# Fitting a nanobody to a DUF1902 protein

A surface that mixes hydrophobic side chains with charges poses a chemical problem: a binder has to cover the nonpolar groups without burying polar ones that lack a partner. The site considered here, on a DUF1902 domain-containing protein from Campylobacterales, was of this kind, with leucines and aromatic rings set among acidic residues on helices, strands and loops.

Target sequence: MPAIFTANVEESDNDTWVIRLTDTEDTRQVICKDMDDFSKQLALMSEDYGSDIEVQWSKDDDVTDEHFYELHQQMAKIKEDLDLDD

Starting nanobody: ELQLVESGGGLVQAGGSLTVSCAASGFISGFLAIGWSRQAPGKERELVAAIISMVFLYYADTVKGRFTISRDNAKNTLYLQMNSLKPEDTAMYYCLALTRNTLRPDSGFVKYWGQGTQVTVSG

Here is the predicted structure of the unmutated complex.
Amino acid sequence: MPAIFTANVEESDNDTWVIRLTDTEDTRQVICKDMDDFSKQLALMSEDYGSDIEVQWSKDDDVTDEHFYELHQQMAKIKEDLDLDD
Amino acid sequence: ELQLVESGGGLVQAGGSLTVSCAASGFISGFLAIGWSRQAPGKERELVAAIISMVFLYYADTVKGRFTISRDNAKNTLYLQMNSLKPEDTAMYYCLALTRNTLRPDSGFVKYWGQGTQVTVSG
């Protein structure tokens, strides 16, 4: 059985957004400021689960199109950075 | 310093299967991304498969449906299962990882490469 996390995108102060990461097994929760922080926090929270992890994404209704686009651009940037030749 | 060591390469007949492994050594608390790139002589390097942010899977169109990336966090090991191998899959396969500096997380990212393992598909 995978460990299930939820990741909810939320509007935040000062025209920013965050990802609320929740471990559904024990209700631990952290606020991630961007995709880099999300990756770090998920790795830390899932350390004991091995590779059997599922993340269920959602977003609040008030998340702007601009902020949702920024999230997707950060994911694309991560893949692009991995793919770059040095 | 993180070191990535690939293994499991070899010679295989077309239509066959092979699993390559990448063991990470040294201290690391998390990967922003980790994956496999390949390069054949005279060709550009190609990102074949990757795990992004621990959960998102990427596969190049040339390998979709035939290759499966996975990892074992307890062993700090990344795998690439390659099925239905074709001669055009012949290449040096490199493990690569994008990590953050855990002492200075706002300093950007560090990218690591292994030395590679050769996969040769004949027939």

All structures and outcomes were computed rather than measured, with each change judged by how a structure prediction model rated the interface. Residues were numbered sequentially along each chain, without an antibody numbering scheme. Each mutant was made from, and compared with, the best sequence so far, called the working design.

## 1. A33F/S53L

Binder A33 in CDR1 rested on target L82, while binder S53 in CDR2 touched target F38 and hydrogen-bonded to S39. With both enlarged, the mutant ranked worse and was dropped. It had no reliable predicted pose. Crowding was a plausible cause, though neither replacement was tested alone.

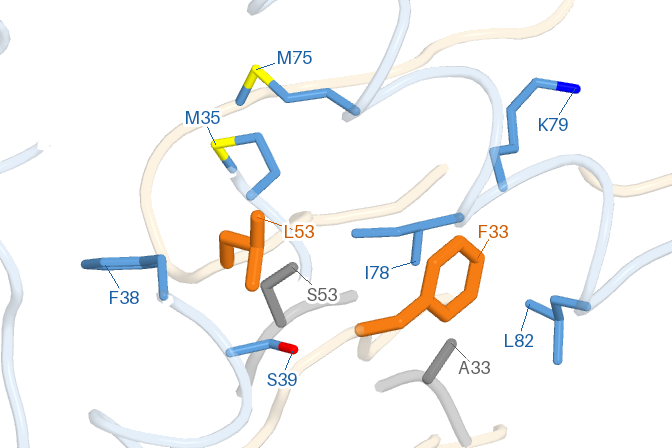
S53L and A33F are shown with old side chains in gray, new ones in orange, and target residues, including F38, S39 and L82, in blue. Each close-up shows one of several predicted models, with close polar atoms joined by dashes; only those that persist from model to model count as bonds in the text.

## 2. I52W/Y58W

Tryptophan replaced two CDR2 residues: I52, which lay against target I78 and K79, and Y58, which also met K79. The pair scored far below the working design. The model could not place the binder with confidence, perhaps because two indole rings would not fit against the same stretch of helix.

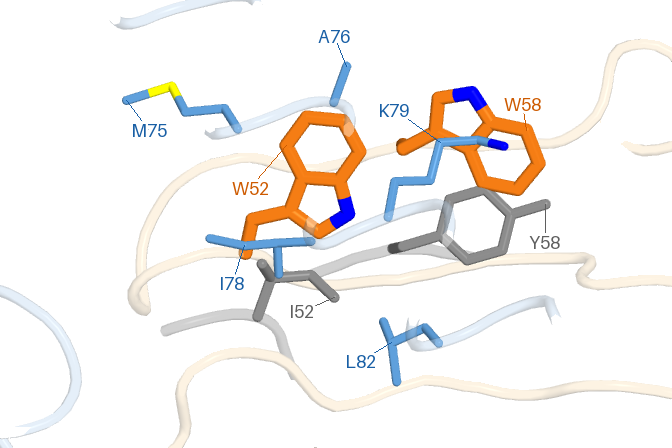
I52W and Y58W appear with target M75, A76, I78, K79 and L82.

## 3. S29D/L96F

Binder S29 in CDR1 had no consistent partner, whereas L96 in CDR3 touched target L82. Together, these replacements were expected to hurt greatly, and no dependable complex emerged. The ring may have crowded L82, or the added carboxylate may have been repelled by the acidic target.

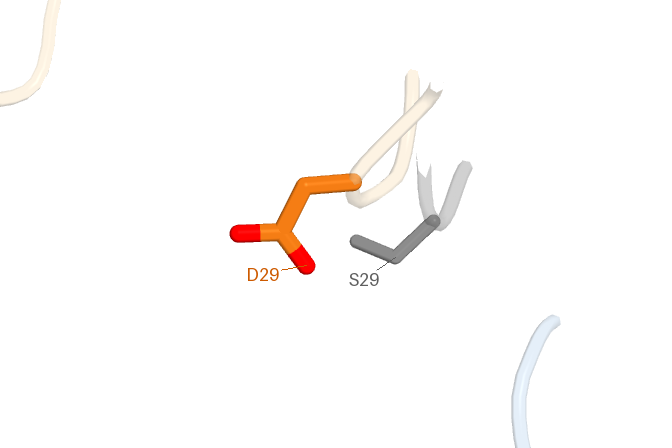
S29D is shown with no target residue near enough to draw.

## 4. I34V/P105Q

Both original residues were peripheral: I34 in CDR1 grazed target L82, and P105 in CDR3 grazed target K40. The mutant ranked about level with the working design and was not kept. Valine retained the faint contact, glutamine found no lasting partner, and binder L32 lost its contact with target I78. These differences apparently mattered little.

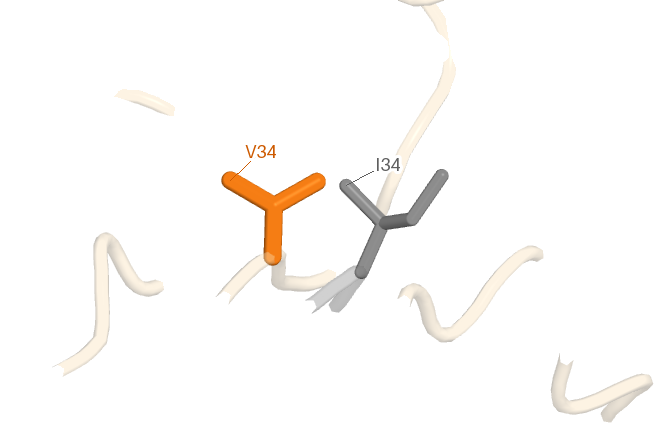
I34V is shown alone, with no target residue in drawing range.

## 5. G30N

This replacement gave a side chain to G30 in CDR1, which had only brushed target A43. The mutant ranked better and became the working design. N30 had no steady contact of its own, but binder S29 now met target A43, and framework R45 reached target D85. The benefit therefore seemed indirect, possibly because removing a flexible glycine altered the loop's preferred shape.

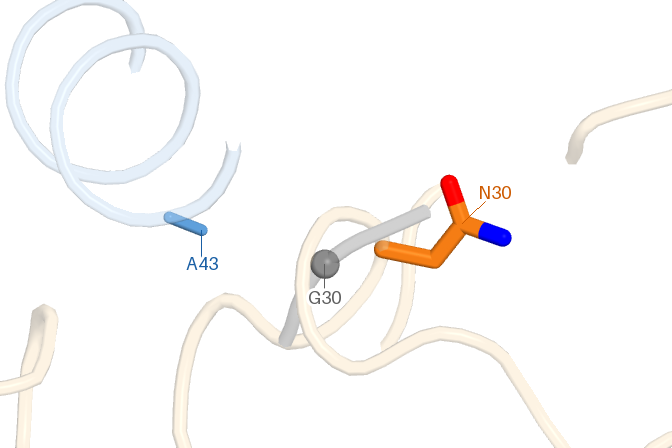
G30N is shown beside target A43.

## 6. S53V/L96Y

Binder S53 sat against target F38 and S39, and binder L96 against target L82. Valine and tyrosine in their places underperformed badly in silico, leaving the binding geometry uncertain. As in mutants 1 and 3, one position had lost a small polar side chain and the other had gained a ring. Either change could have spoiled a close fit.

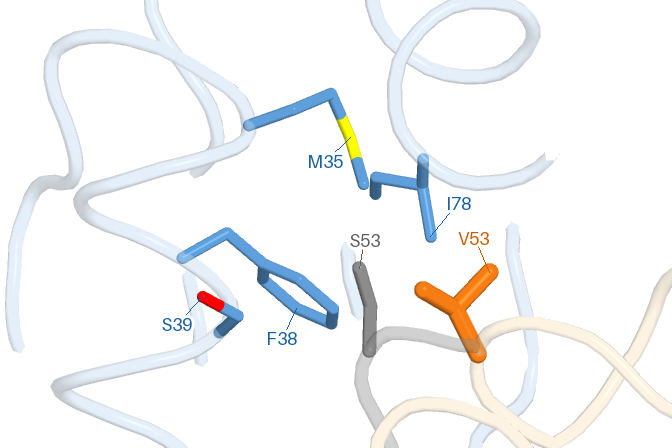
S53V appears with target M35, F38, S39 and I78.

## 7. I28K/K111Y

I28 in CDR1 made no regular contact. K111 in CDR3 hydrogen-bonded to the backbone of target D81, L82 and L84, leaned on L82, and formed a salt bridge with D86. By the model, the mutant was less likely to bind.

Y111 kept the L82 packing and the bond to L84 but lost the other polar links, while K28 only skimmed target E47, G50 and S51. Contacts elsewhere shifted toward the target strand. Lysine's ammonium group suits the exposed carbonyls at a helix end, so its loss offered a likely explanation, although I28K could have contributed.

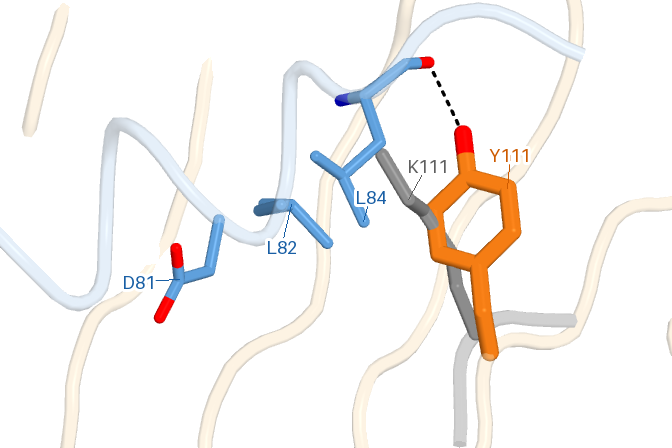
K111Y is shown with target D81, L82 and L84, with the old binder laid onto the new pose.

## 8. Y58Q/K111W

Glutamine replaced the binder ring that lay on target K79, and tryptophan replaced the lysine that engaged target D81, L82, L84 and D86. The result ranked far worse, with no trustworthy pose. Tryptophan could not have supplied the salt bridge, and glutamine probably offered K79 less surface than tyrosine had.

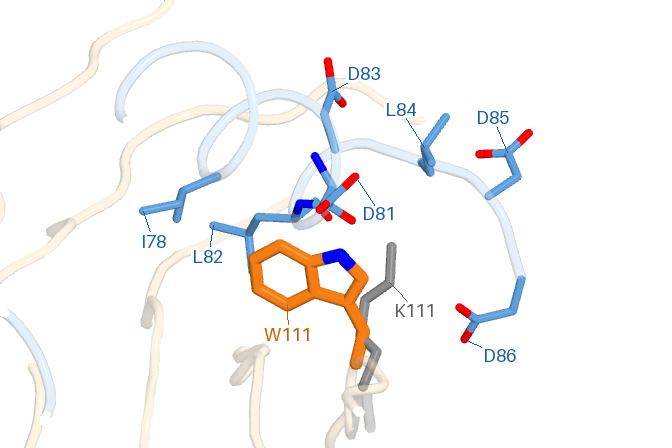
K111W is overlaid on the earlier design's pose, near target residues including D81, L82, L84 and D86.

## 9. S53L/R100I

Binder S53 contacted target F38 and S39. R100 in CDR3 held target D36 through a salt bridge and a hydrogen bond to its backbone, and it also lay along K40. Making both positions hydrophobic put the score far below that of the working design. No convincing arrangement was predicted. A lost charge pair, excess bulk at position 53, or both may have been responsible.

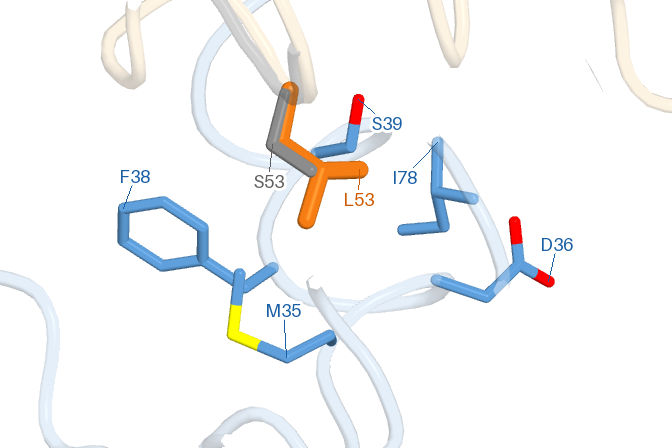
S53L is laid onto the earlier design's pose with target M35, D36, F38, S39 and I78.

## 10. A33I/I34V

Of these CDR1 neighbours, A33 packed against target L82 and I34 scarcely reached it. The double replacement was expected to hurt severely, and its placement was unresolved. Because I34V had been tolerated in mutant 4, suspicion fell on A33I. Limited room beside L82 would also have explained mutant 1.

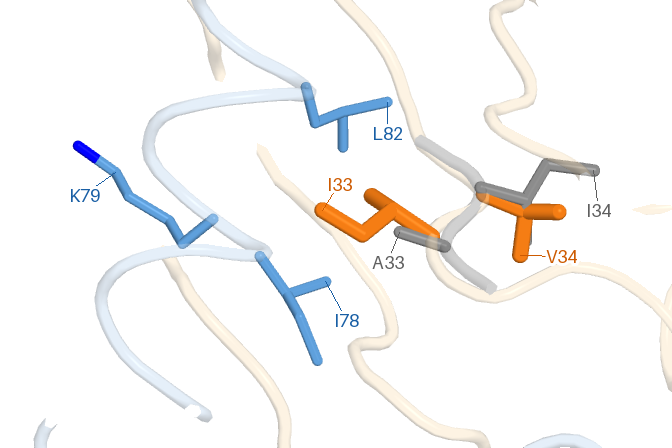
A33I and I34V are superimposed on the earlier design's pose with target I78, K79 and L82.

## 11. S29A/L32V

In CDR1, S29 touched target A43, and L32 touched target D36 and I78. Trimming both left the score essentially unchanged, so the working design stood. A29 still met A43, while V32 kept I78 but not D36. Binder V55 gained contact with target W57, as binder R45 and S53 lost target D85 and F38, respectively. The gains and losses may have cancelled.

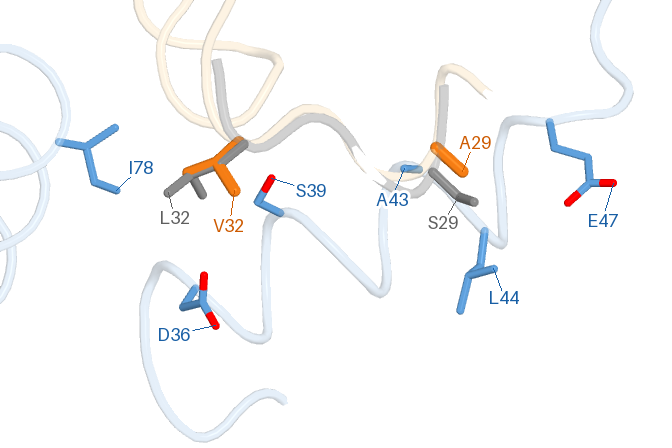
L32V and S29A appear with target residues including D36, A43 and I78.

## 12. L96F/K111W

Both CDR3 residues bore on target L82, and K111 also bonded to the nearby backbone and to D86. The doubly aromatic mutant ranked far worse and could not be positioned reliably. Each replacement had already appeared in a poorly ranked pair, suggesting that large rings were unsuited to this helix end, although neither had been isolated.

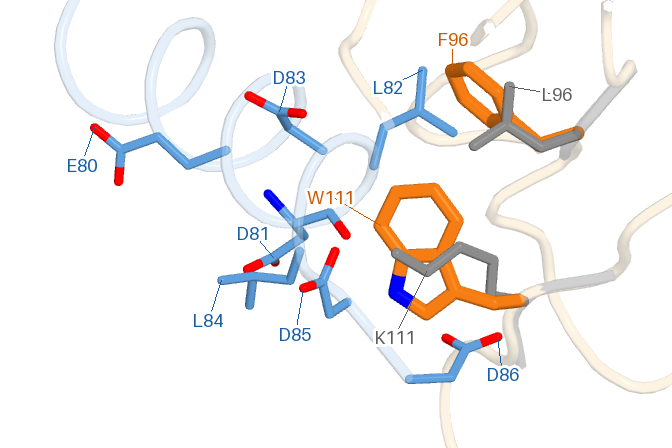
K111W and L96F are laid onto the earlier design's pose beside target E80 through D86.

## 13. L32I/V55E

Binder L32 contacted target D36 and I78, and binder V55 in CDR2 touched the target's own V55, on a strand. This mutant outperformed the working design by a wide margin in silico and replaced it.

The pose shifted. I32 now nestled against target F38, S39 and I78, while E55 lay against target W57 and hydrogen-bonded to its backbone. Binder S53 gained a backbone hydrogen bond to W57, and binder N30 bonded to target S46 and touched I53. Binder S29, S53 and M54 gave up target A43, F38 and L42, respectively. Better hydrogen bonding along the strand plausibly outweighed those losses, but the credit could not be divided between the replacements.

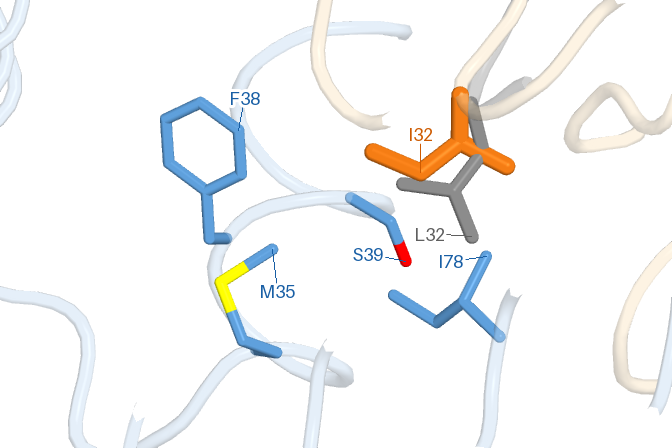
L32I is shown with target M35, F38, S39 and I78, with the old binder overlaid on the new pose.

## 14. G35L/R100S

G35 in CDR1 lay just within reach of target L82. Binder R100 now paired with target D36, hydrogen-bonded to S39, and stretched across S39, K40 and A43, close to the like charge of K40. The model judged the mutant far less likely to bind and gave no firm pose. Any relief of repulsion was presumably outweighed by losing arginine's contacts or by forcing leucine into a glycine's space.

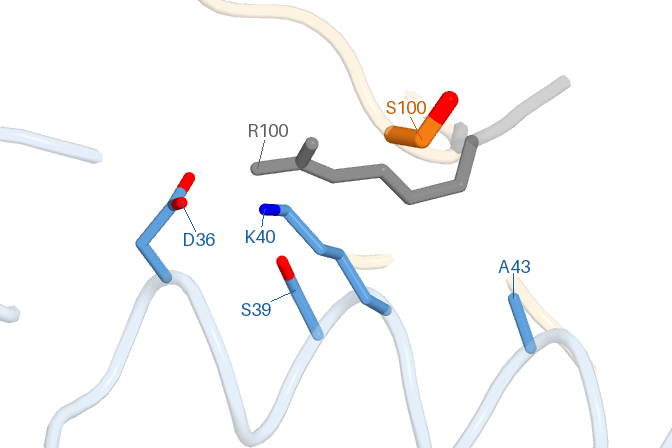
R100S is placed on the earlier design's pose with target D36, S39, K40 and A43.

## 15. S53N/D106E

Binder S53 touched target W57 and made a backbone hydrogen bond to it, while D106 in CDR3 formed a salt bridge with target K40. This pair of replacements scored below the working design.

Both polar links survived, and N53 reached target F38 and M75. However, binder N30 lost its bond to target S46, and binder I32 and T102 lost target F38 and L44, respectively. The longer side chains may have nudged the surrounding interface apart.

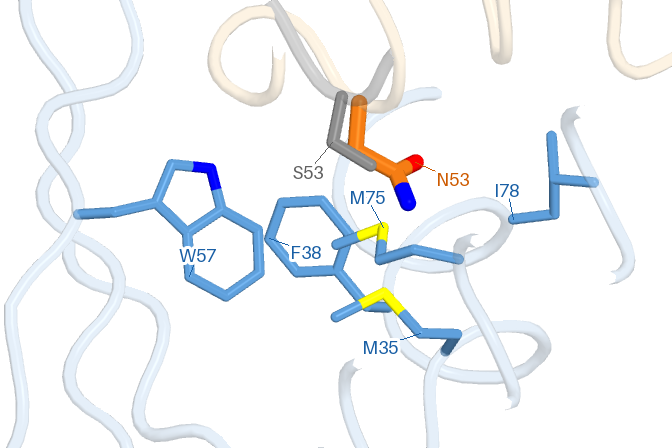
S53N appears with target M35, F38, W57, M75 and I78.

## 16. L96V/V110E

In CDR3, L96 rested on target L82, and V110 had no persistent target contact. The mutant ranked better and became the working design. V96 still touched L82, and E110 remained without a partner. In the framework, L47 gained a backbone hydrogen bond to target D83, and N73 met target D52. A smaller residue at 96 may have let the binder settle closer, consistent with the poor showing of rings there, but an indirect effect of E110 remained possible.

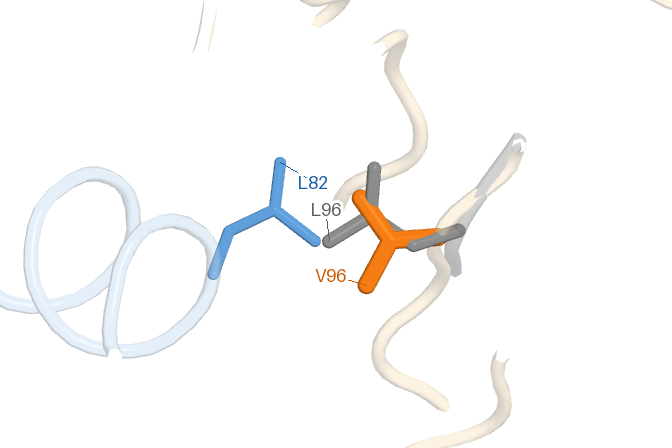
L96V is shown beside target L82.

## The resulting design and its interface

Mutant 16 was the best overall. Carrying G30N/L32I/V55E/L96V/V110E, it ranked far better than the starting nanobody, and its interface was predicted with confidence.

Final sequence: ELQLVESGGGLVQAGGSLTVSCAASGFISNFIAIGWSRQAPGKERELVAAIISMEFLYYADTVKGRFTISRDNAKNTLYLQMNSLKPEDTAMYYCVALTRNTLRPDSGFEKYWGQGTQVTVSG

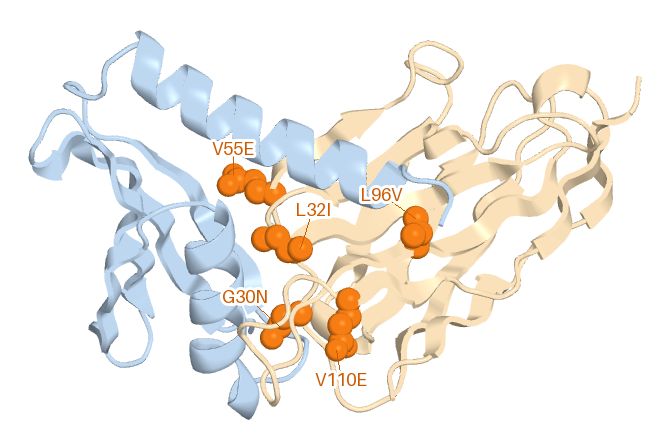
The whole final complex is shown with the target in pale blue, the binder in pale orange, and side chains that differ from the start as orange spheres.

The predictions favored compact nonpolar side chains around target L82, supplied by binder A33, L47, V96 and L98. Binder I32, I52, F56, Y58 and F109 extended this cover over target M75, I78 and K79. Along the target strand, the preferred design used a small serine at 53 and glutamate at 55 to hydrogen-bond with W57, while N30 touched target I53 and bonded to nearby S46. Complementary charges completed the interface: binder R100 with target D36, D106 with K40, R45 with D85, and K111 with D86 and the adjacent backbone.

The predictions disfavored mutants with larger residues at binder positions 33, 35 or 53, rings at 96 or 111, tryptophans at both 52 and 58, or no arginine at 100. Because those replacements came in pairs, the warnings were firmest where they recurred. Overall, the model preferred a binder that covered the hydrophobic surface without added bulk and supplied partners for the surrounding charges and backbone.